# Side-chain changes in a minibinder against a response regulator receiver protein

The site on this response regulator receiver protein posed a problem of mixed chemistry. Its largely helical surface placed isoleucine and leucine side chains, which favor burial, among acids, lysines and asparagines, which need water or polar partners. A binder had to cover the first group without stranding the second.

Target sequence: MNEPKILVVEDENIVALDIKNRLKKLGYSVPSIASTGEEAIRKAEITSADLVLMDIMLKGDVDGIEAAERIRELYDIPVIYLTAYADEKILERAKLTQPYGYISKPFKEKDLRTNIEMALHKHKMEMKYTEEKNK

Starting design, a 75-residue helical minibinder: SMTPAEELRQQIDFALDILANVDDPEDIRIIYRYLRALYEKNKERSKDEDDPELKRVIEQLERKLEEIKREHLDQ

Predicted complex (target, then binder):
Amino acid sequence: MNEPKILVVEDENIVALDIKNRLKKLGYSVPSIASTGEEAIRKAEITSADLVLMDIMLKGDVDGIEAAERIRELYDIPVIYLTAYADEKILERAKLTQPYGYISKPFKEKDLRTNIEMALHKHKMEMKYTEEKNK
Amino acid sequence: SMTPAEELRQQIDFALDILANVDDPEDIRIIYRYLRALYEKNKERSKDEDDPELKRVIEQLERKLEEIKREHLDQ
């Protein structure tokens, strides 16, 4: 039984490391962190991530919402957004990518675990359904 | 509202708390670069301001950077 592999995407690497440490204390594996949308897309595949925690507000040409959309489309990996506040326009745009959840910053570790476990379970059930249909 | 010295202290403490829980050399380099950037930024700021408390925290940060480099990076 392998620990779930979580990719943490945050434009400040020190913040990503803080999140990584918290996830490791909760029993998750964090094989890598990413600081740009482009890096997140590449690393989601390379690390075989089971779930991505994605900051909505990534800087650069590919923002967190674009990166999440690409990761979902390319690799079928569930994405949970990390958000500092609820801008209505940003939330509407993020909603269209059908994320597996949202976690407000600052967050408590129990909110991380609860959202991750719900997302992993939902995605596992969706994969199971898809595999049965393709028999 | 936080003074510049209080803000820098908080940022240092945040990074050092992370450092206490990592052993991957690449993660340690991330922490070092973060603290180094804080040092350079606040050193520049302190040239234009007479803020003894800030200068004291900058000196402490400088010593900590040397310690991290020696203990974790230059072995």
């Amino acid at each position: 039984m392998n620990e779930p592999k979580i990719l943490v995407v945050e434009d400040e690497n020190i913040v990503a490391l803080d999140i990584k440490n918290r996830l490791k204390k909760l029993g998750y594996s964090v094989p890598s962190i990413a600081s740009t949308g482009e890096e997140a897309i590449r690393k989601a595949e390379i690390t075989s991530a089971d779930l991505v925690l994605m900051d909505i507000m990534l800087k650069g040409d590919v923002d967190g919402i674009e990166a999440a959309e690409r990761i979902r489309e390319l690799y079928d990996i569930p994405v949970i957004y990390l958000t500092a506040y609820a801008d209505e326009k940003i939330l509407e745009r993020a909603k269209l990518t059908q994320p597996y959840g949202y976690i407000s910053k600052p967050f408590k570790e129990k909110d991380l675990r609860t959202n991750i476990e719900m997302a992993l379970h939902k995605h596992k059930m969706e994969m199971k359904y898809t595999e049965e249909k393709n028999k | 509202s936080m003074t510049p010295a209080e803000e820098l202290r908080q940022q240092i403490d945040f990074a050092l708390d992370i450092l206490a829980n990592v052993d991957d050399p690449e993660d340690i380099r991330i922490i070092y670069r973060y603290l180094r950037a804080l040092y350079e930024k606040n050193k520049e700021r302190s040239k234009d301001e007479d803020d003894p408390e800030l200068k004291r925290v900058i000196e402490q940060l400088e010593r900590k950077l040397e310690e991290i480099k020696r203990e974790h990076l230059d072995q």

Every structure and effect described here came from computational prediction, and binding was never measured. Each candidate was made from the incumbent, the best design up to that point, and compared with it. Changes always refer to the binder and were carried forward only where stated.

## F14Y, V22I and Y34W

In the starting design, F14 on helix 1 lay against target I14 and D18, and Y34 on helix 2 against target I14. The binder's loop residue V22 grazed target N21. Changing all three was predicted to destabilize the complex. Both new aromatic rings kept the earlier contacts, and Y14 added a hydrogen bond to target D18, but I22 made no lasting contact. The extra bond evidently did not offset the combined cost.

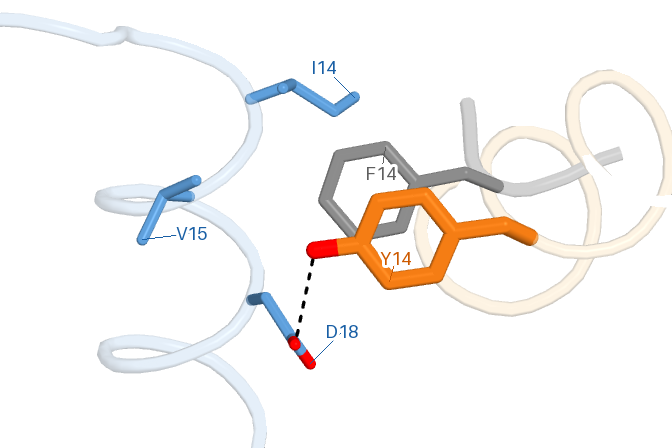
F14Y beside target I14, V15 and D18, with the old side chain in gray, the new one in orange and target residues in blue. Only one of the repeated predictions is pictured each time, with dashes for its possible hydrogen bonds; some don't hold up in repeat predictions, and the text doesn't count them.

## N21F

Binder N21, on helix 1, only brushed target N21 and K25. With phenylalanine there, the candidate scored far below the incumbent. No reliable binding geometry emerged, perhaps because a large nonpolar ring suited the neighboring amide and amine poorly.

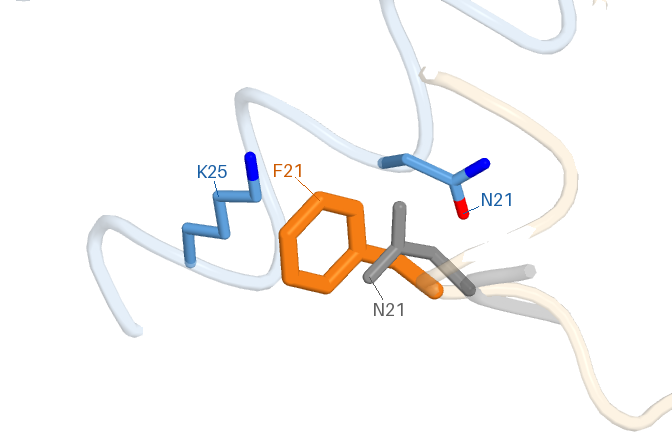
N21F with target N21 and K25.

## V22I

The loop valine, in slight contact with target N21, was lengthened to isoleucine on its own. The result was a predicted loss. I22 made the same marginal contact, so the interface offered no clear explanation.

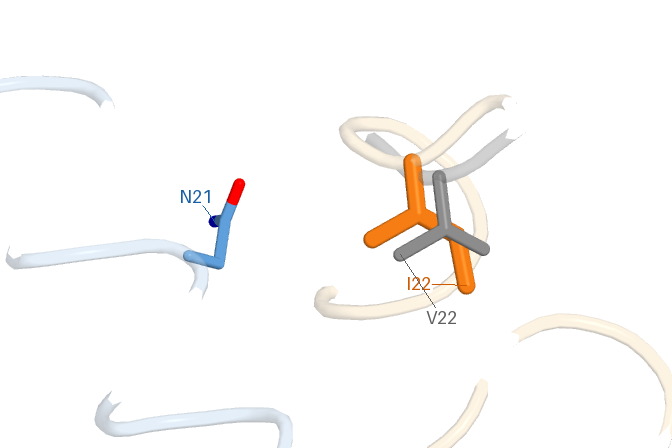
V22I beside target N21.

## I31E

Binder I31, on helix 2, rested against target L17. Glutamate in its place was predicted to destabilize the complex severely, and the binder's placement became uncertain. A carboxylate against leucine would probably lose hydration with no compensating partner.

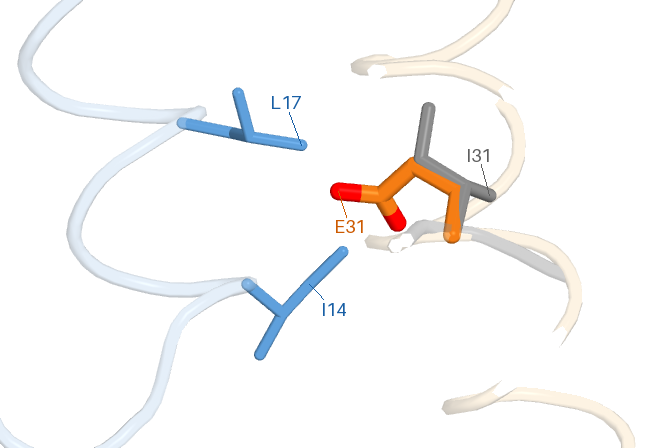
I31E overlaid on the earlier pose, with target I14 and L17.

## F14D, D27N and H72Y

Binder F14 covered target I14 and D18, while D27 on helix 2 touched target L17 and formed a salt bridge with target K20. H72, on helix 3, had no persistent target contact. This combination scored far below the incumbent and could not be positioned reliably. Placing an acid near target D18 and neutralizing the partner of K20 were both plausible causes.

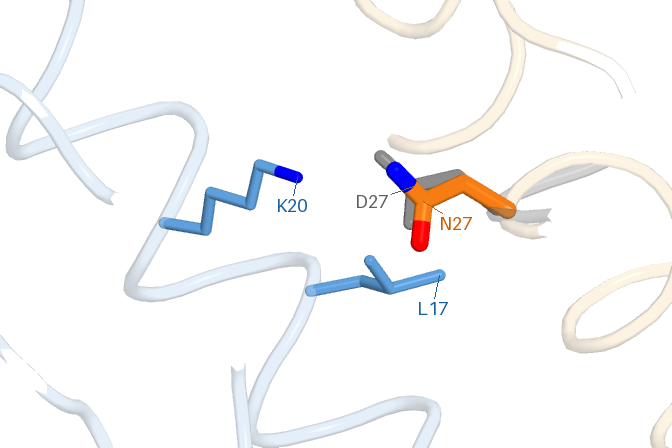
D27N superimposed on the earlier pose, near target L17 and K20.

## A15E, I30V and Y34D

On helix 1, binder A15 grazed target I14. On helix 2, I30 met target N13 and L17, and Y34 met target I14. Together the changes were predicted to be harmful. V30 kept its partners, and E15 and D34 both lay against target I14. Flanking that nonpolar side chain with acids may have been costly, though neither was tested separately.

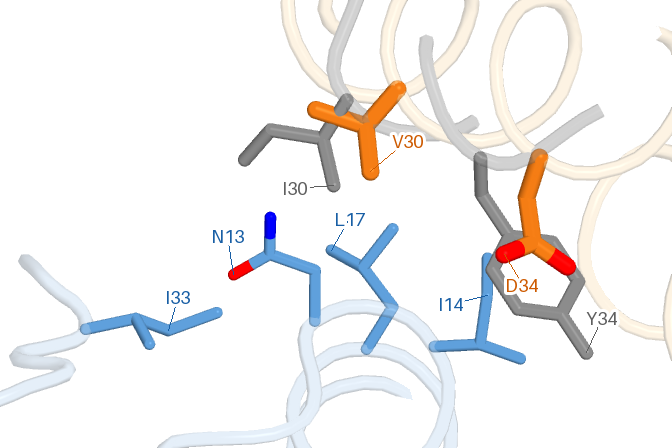
I30V and Y34D with target N13, I14, L17 and I33.

## A15V, I18W and Y34V

Binder I18, on helix 1, spanned target I14, L17 and D18, while A15 lightly touched target I14 and Y34 sat against it. A large predicted loss followed, with no dependable pose. Tryptophan may have been too bulky for so central a position, and valine at 34 offered less surface than the ring.

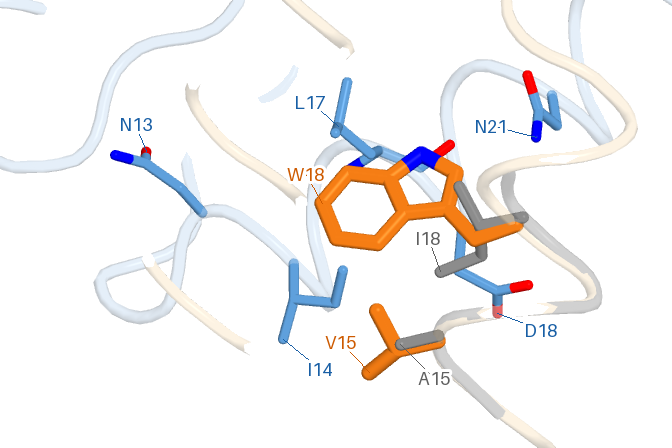
I18W and A15V overlaid on the earlier pose, with target N13, I14, L17, D18 and N21.

## N21D, D27F and I30V

Binder N21 skimmed target N21 and K25, D27 paired with target K20 beside L17, and I30 contacted target N13 and L17. The candidate scored well below the incumbent, and its orientation was unresolved. Phenylalanine could not supply the salt bridge, a possible cause that the accompanying changes left unconfirmed.

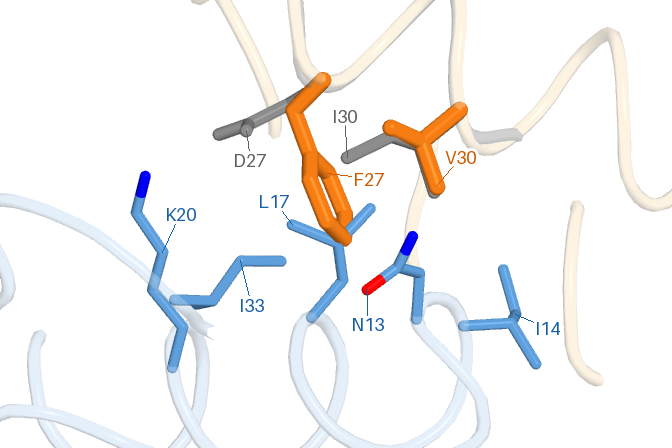
D27F and I30V placed on the earlier pose, among target N13, I14, L17, K20 and I33.

## A15M, N21H and Y34W

Binder A15 and Y34 bordered target I14, the alanine only loosely, and binder N21 brushed target N21 and K25. Enlarging all three was predicted to be very harmful. No trustworthy complex was obtained, so crowding remained only a conjecture.

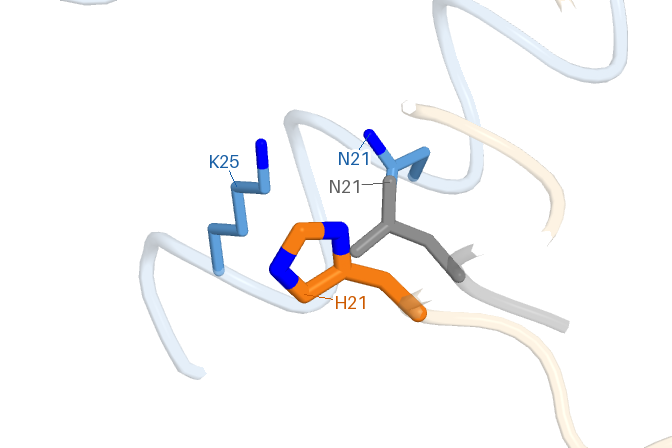
N21H near target N21 and K25.

## I18V, I31A and S46A

Binder I18 contacted target I14, L17 and D18, and I31 contacted target L17. S46, on helix 2, made no consistent contact. Shrinking all three was predicted to stabilize the complex, and this candidate became the incumbent.

V18 kept the same partners and added a backbone hydrogen bond to target N21. A31 only grazed target I14 and L17, and A46 stayed clear. Elsewhere, binder A15 settled onto target I14 and binder D23 formed a salt bridge with target K24, although binder D17 approached the like-charged target D18. Smaller side chains may have let helix 1 sit closer, but no change could be credited individually.

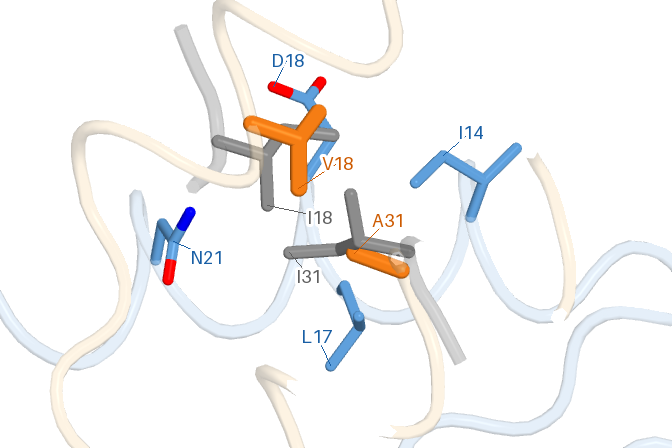
I18V and I31A with target I14, L17, D18 and N21.

## D27E, A31G and Y34M

On helix 2 of the new incumbent, D27 lay on target L17 and paired with K20, A31 skimmed target I14 and L17, and Y34 covered target I14. These changes were predicted to destabilize the complex greatly, leaving no credible pose. Glutamate preserved the charge but altered its reach, and glycine may have loosened the helix.

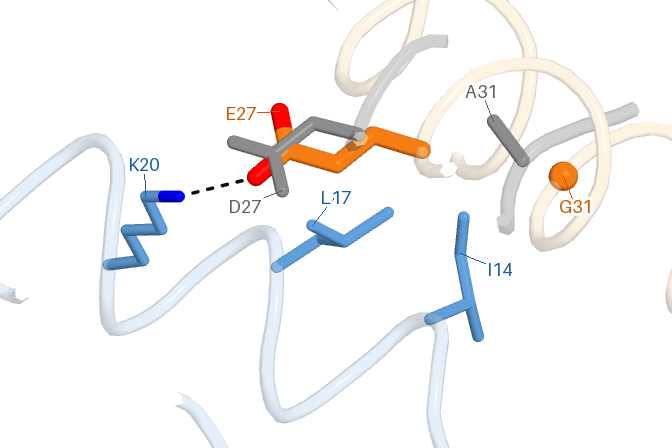
D27E and A31G with target I14, L17 and K20.

## A15G, N21R and I30L

Binder A15 now rested on target I14, binder N21 on target N21, and binder I30 on target N13 and L17. The candidate scored below the incumbent. G15 hardly reached target I14, L30 retained only target L17, and R21 came near the like-charged target R22. Binder V18 also lost its backbone hydrogen bond. Thinner packing and repulsion probably both contributed.

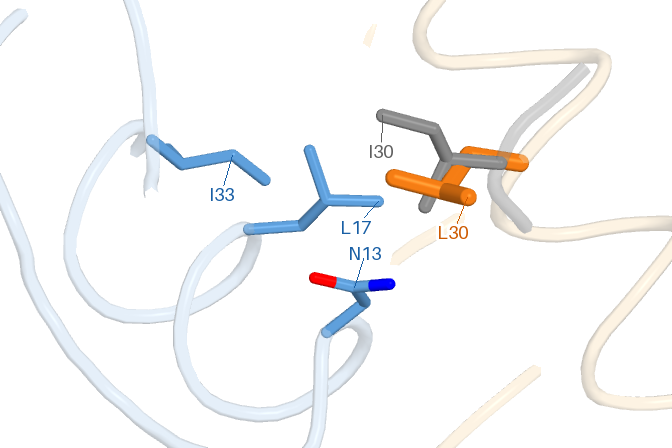
I30L beside target N13, L17 and I33.

## D27R, I30M and Y34F

Binder D27 touched target L17 and bridged to K20, I30 met target N13 and L17, and Y34 met target I14. The predicted loss was large, and the docking was uncertain. Charge reversal beside target K20 was the most obvious suspect, since it could turn attraction into repulsion.

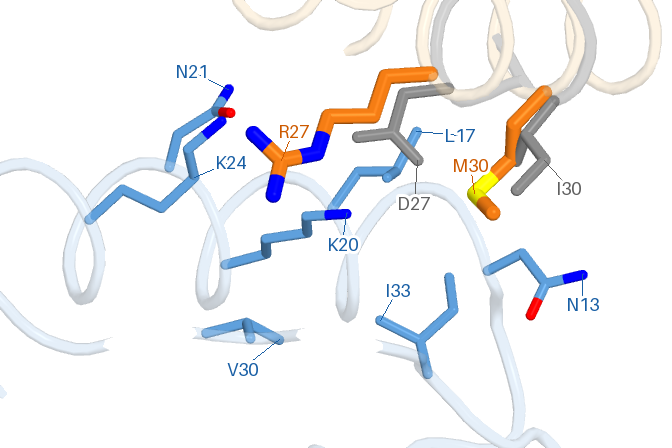
I30M and D27R overlaid on the earlier pose, with target N13, L17, K20, N21, K24, V30 and I33.

## V22I in the V18, A31, A46 background

Binder V22 still made only glancing contact with target N21. Here isoleucine was predicted to be helpful, and it was carried forward. I22 lightly touched target L17 as well as N21, and binder D17 no longer sat close to target D18. The same change had been a predicted loss in the starting design, which suggested that the intervening changes had brought L17 within the loop's reach.

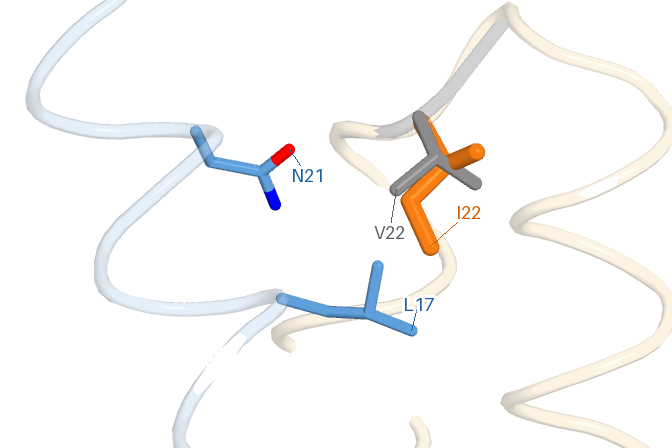
V22I with target L17 and N21.

## F14E, D27N and Y34F

Binder F14 covered target I14 and D18, D27 engaged target L17 and K20, and Y34 now reached target E12 as well as I14. The candidate scored far below the incumbent, without a reliable pose. As with F14D and D27N earlier, an acid near target D18 coincided with removal of the charge facing K20, so their effects could not be separated.

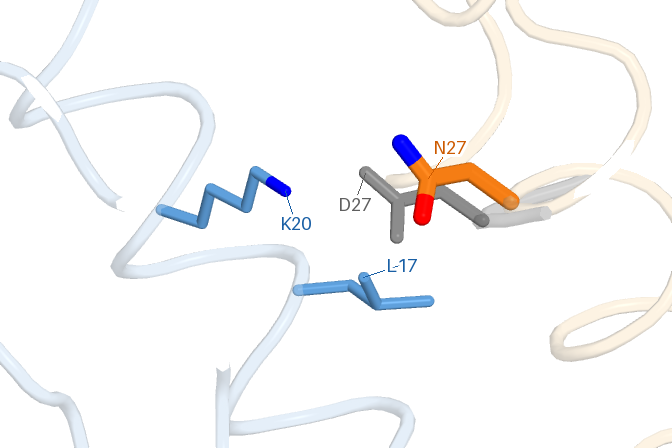
D27N mapped onto the earlier pose, beside target L17 and K20.

## Y34R

The binder's tyrosine lay against target E12 and I14. Arginine was predicted to be harmless but no real improvement, and the incumbent was retained. R34 kept both contacts and formed a salt bridge with E12, while binder I22 settled onto target L17. An aromatic ring thus seemed dispensable here when a long side chain could still cover I14 and engage the acid.

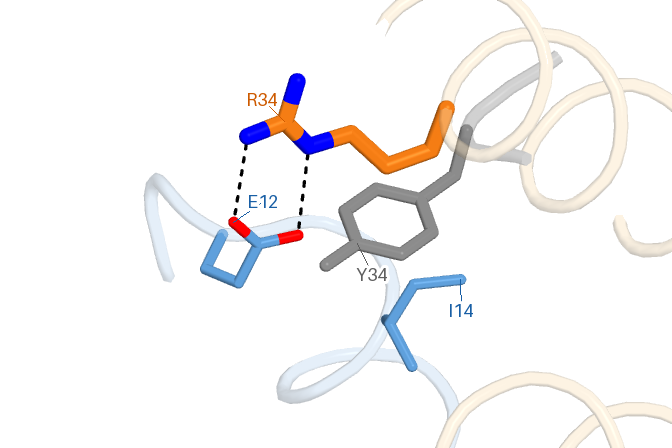
Y34R with target E12 and I14.

## F14L

Binder F14, lying across target I14 and D18, was changed alone to leucine. This was predicted to destabilize the complex sharply. L14 scarcely touched target I14 and lost target D18, and binder D17 again approached that aspartate. Hydrophobicity alone appeared insufficient, and the ring's breadth probably helped seat helix 1.

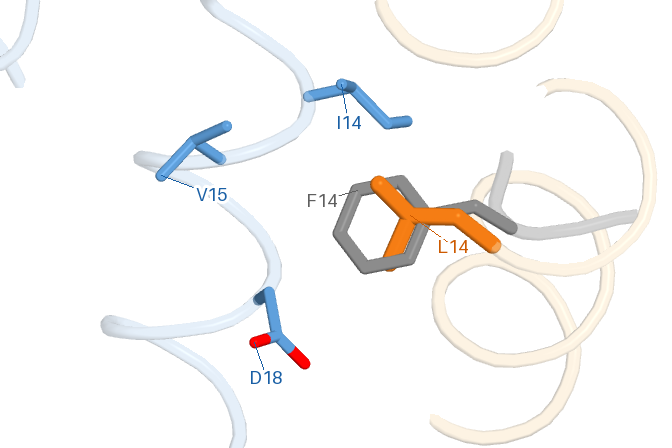
F14L near target I14, V15 and D18.

## F14Y, V18D and N21G

Binder F14 contacted target I14 and D18. V18 touched both, along with target L17, and made its backbone hydrogen bond to target N21, against which binder N21 also rested. The combination was predicted to be very harmful and gave no dependable arrangement. Aspartate at 18 would have faced nonpolar side chains and another acid, a likely source of the loss.

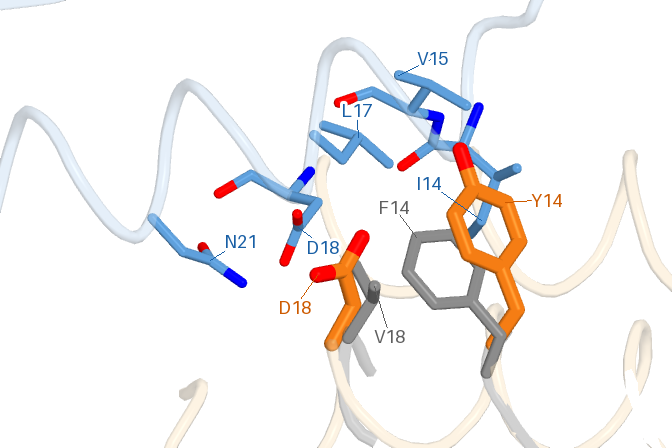
V18D and F14Y overlaid on the earlier pose, with target I14, V15, L17, D18 and N21.

## N21Q, R33D and Y34W

Binder N21 rested on target N21 and Y34 on target E12 and I14, while R33 on helix 2 had no stable target contact. These changes produced a predicted gain and were adopted.

Q21 hydrogen-bonded to target K25, and W34 hydrogen-bonded to target E12 while still covering I14. D33 remained out of contact. Binder I22 also packed against target L17, and binder I30 against target I33. The longer amide and the indole NH plausibly suited the charged rim, but neither was isolated, and Y34W had also appeared in two candidates with predicted losses.

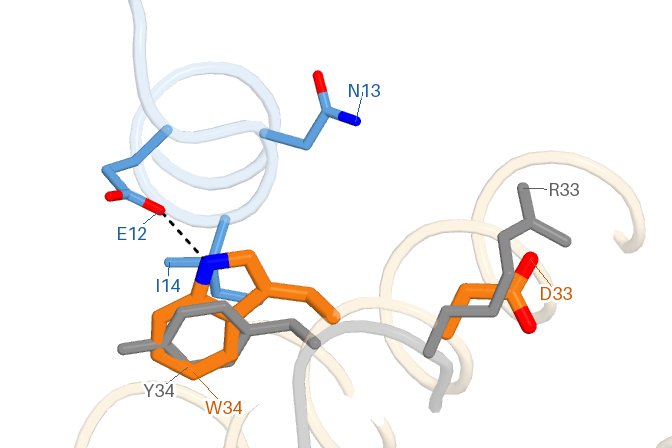
Y34W and R33D with target E12, N13 and I14.

## The final design

The best design overall carried I18V, N21Q, V22I, I31A, R33D, Y34W and S46A. It scored far above the starting design, and its interface was predicted with confidence.

Final sequence: SMTPAEELRQQIDFALDVLAQIDDPEDIRIAYDWLRALYEKNKERAKDEDDPELKRVIEQLERKLEEIKREHLDQ

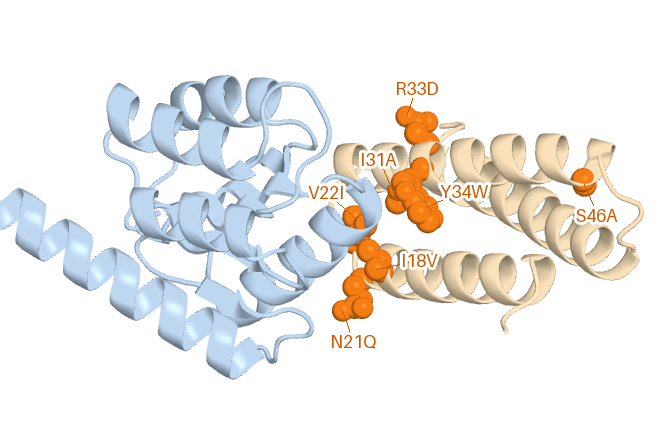
The whole final complex, with the target in pale blue, the binder in pale orange and side chains that differ from the start as orange spheres.

## What the predictions favored for this target

The predictions favored close nonpolar coverage of target I14 and L17. Binder F14, A15 and V18 covered I14, with the broad ring at 14 strongly preferred to leucine. V18, I22 and I30 surrounded L17, and I30 extended to target N13 and I33. Compact residues at binder positions 18 and 31 were favored as part of a joint change, and isoleucine at 22 helped only afterward.

At the rim, the predictions favored matched polar partners: binder D27 for target K20, Q21 for target K25, and a residue at 34 able to cover target I14 while bonding to E12, such as tryptophan or, with no net gain alone, arginine. Every candidate that replaced D27 was a large predicted loss, though each carried other changes.

The clearest changes to avoid were leucine at binder position 14, phenylalanine at 21 and glutamate at 31, each predicted to be very harmful alone. Combined changes also argued, less directly, against acids at 14 or 18, tryptophan at 18, and arginine at 21 or 27 near the target's basic residues.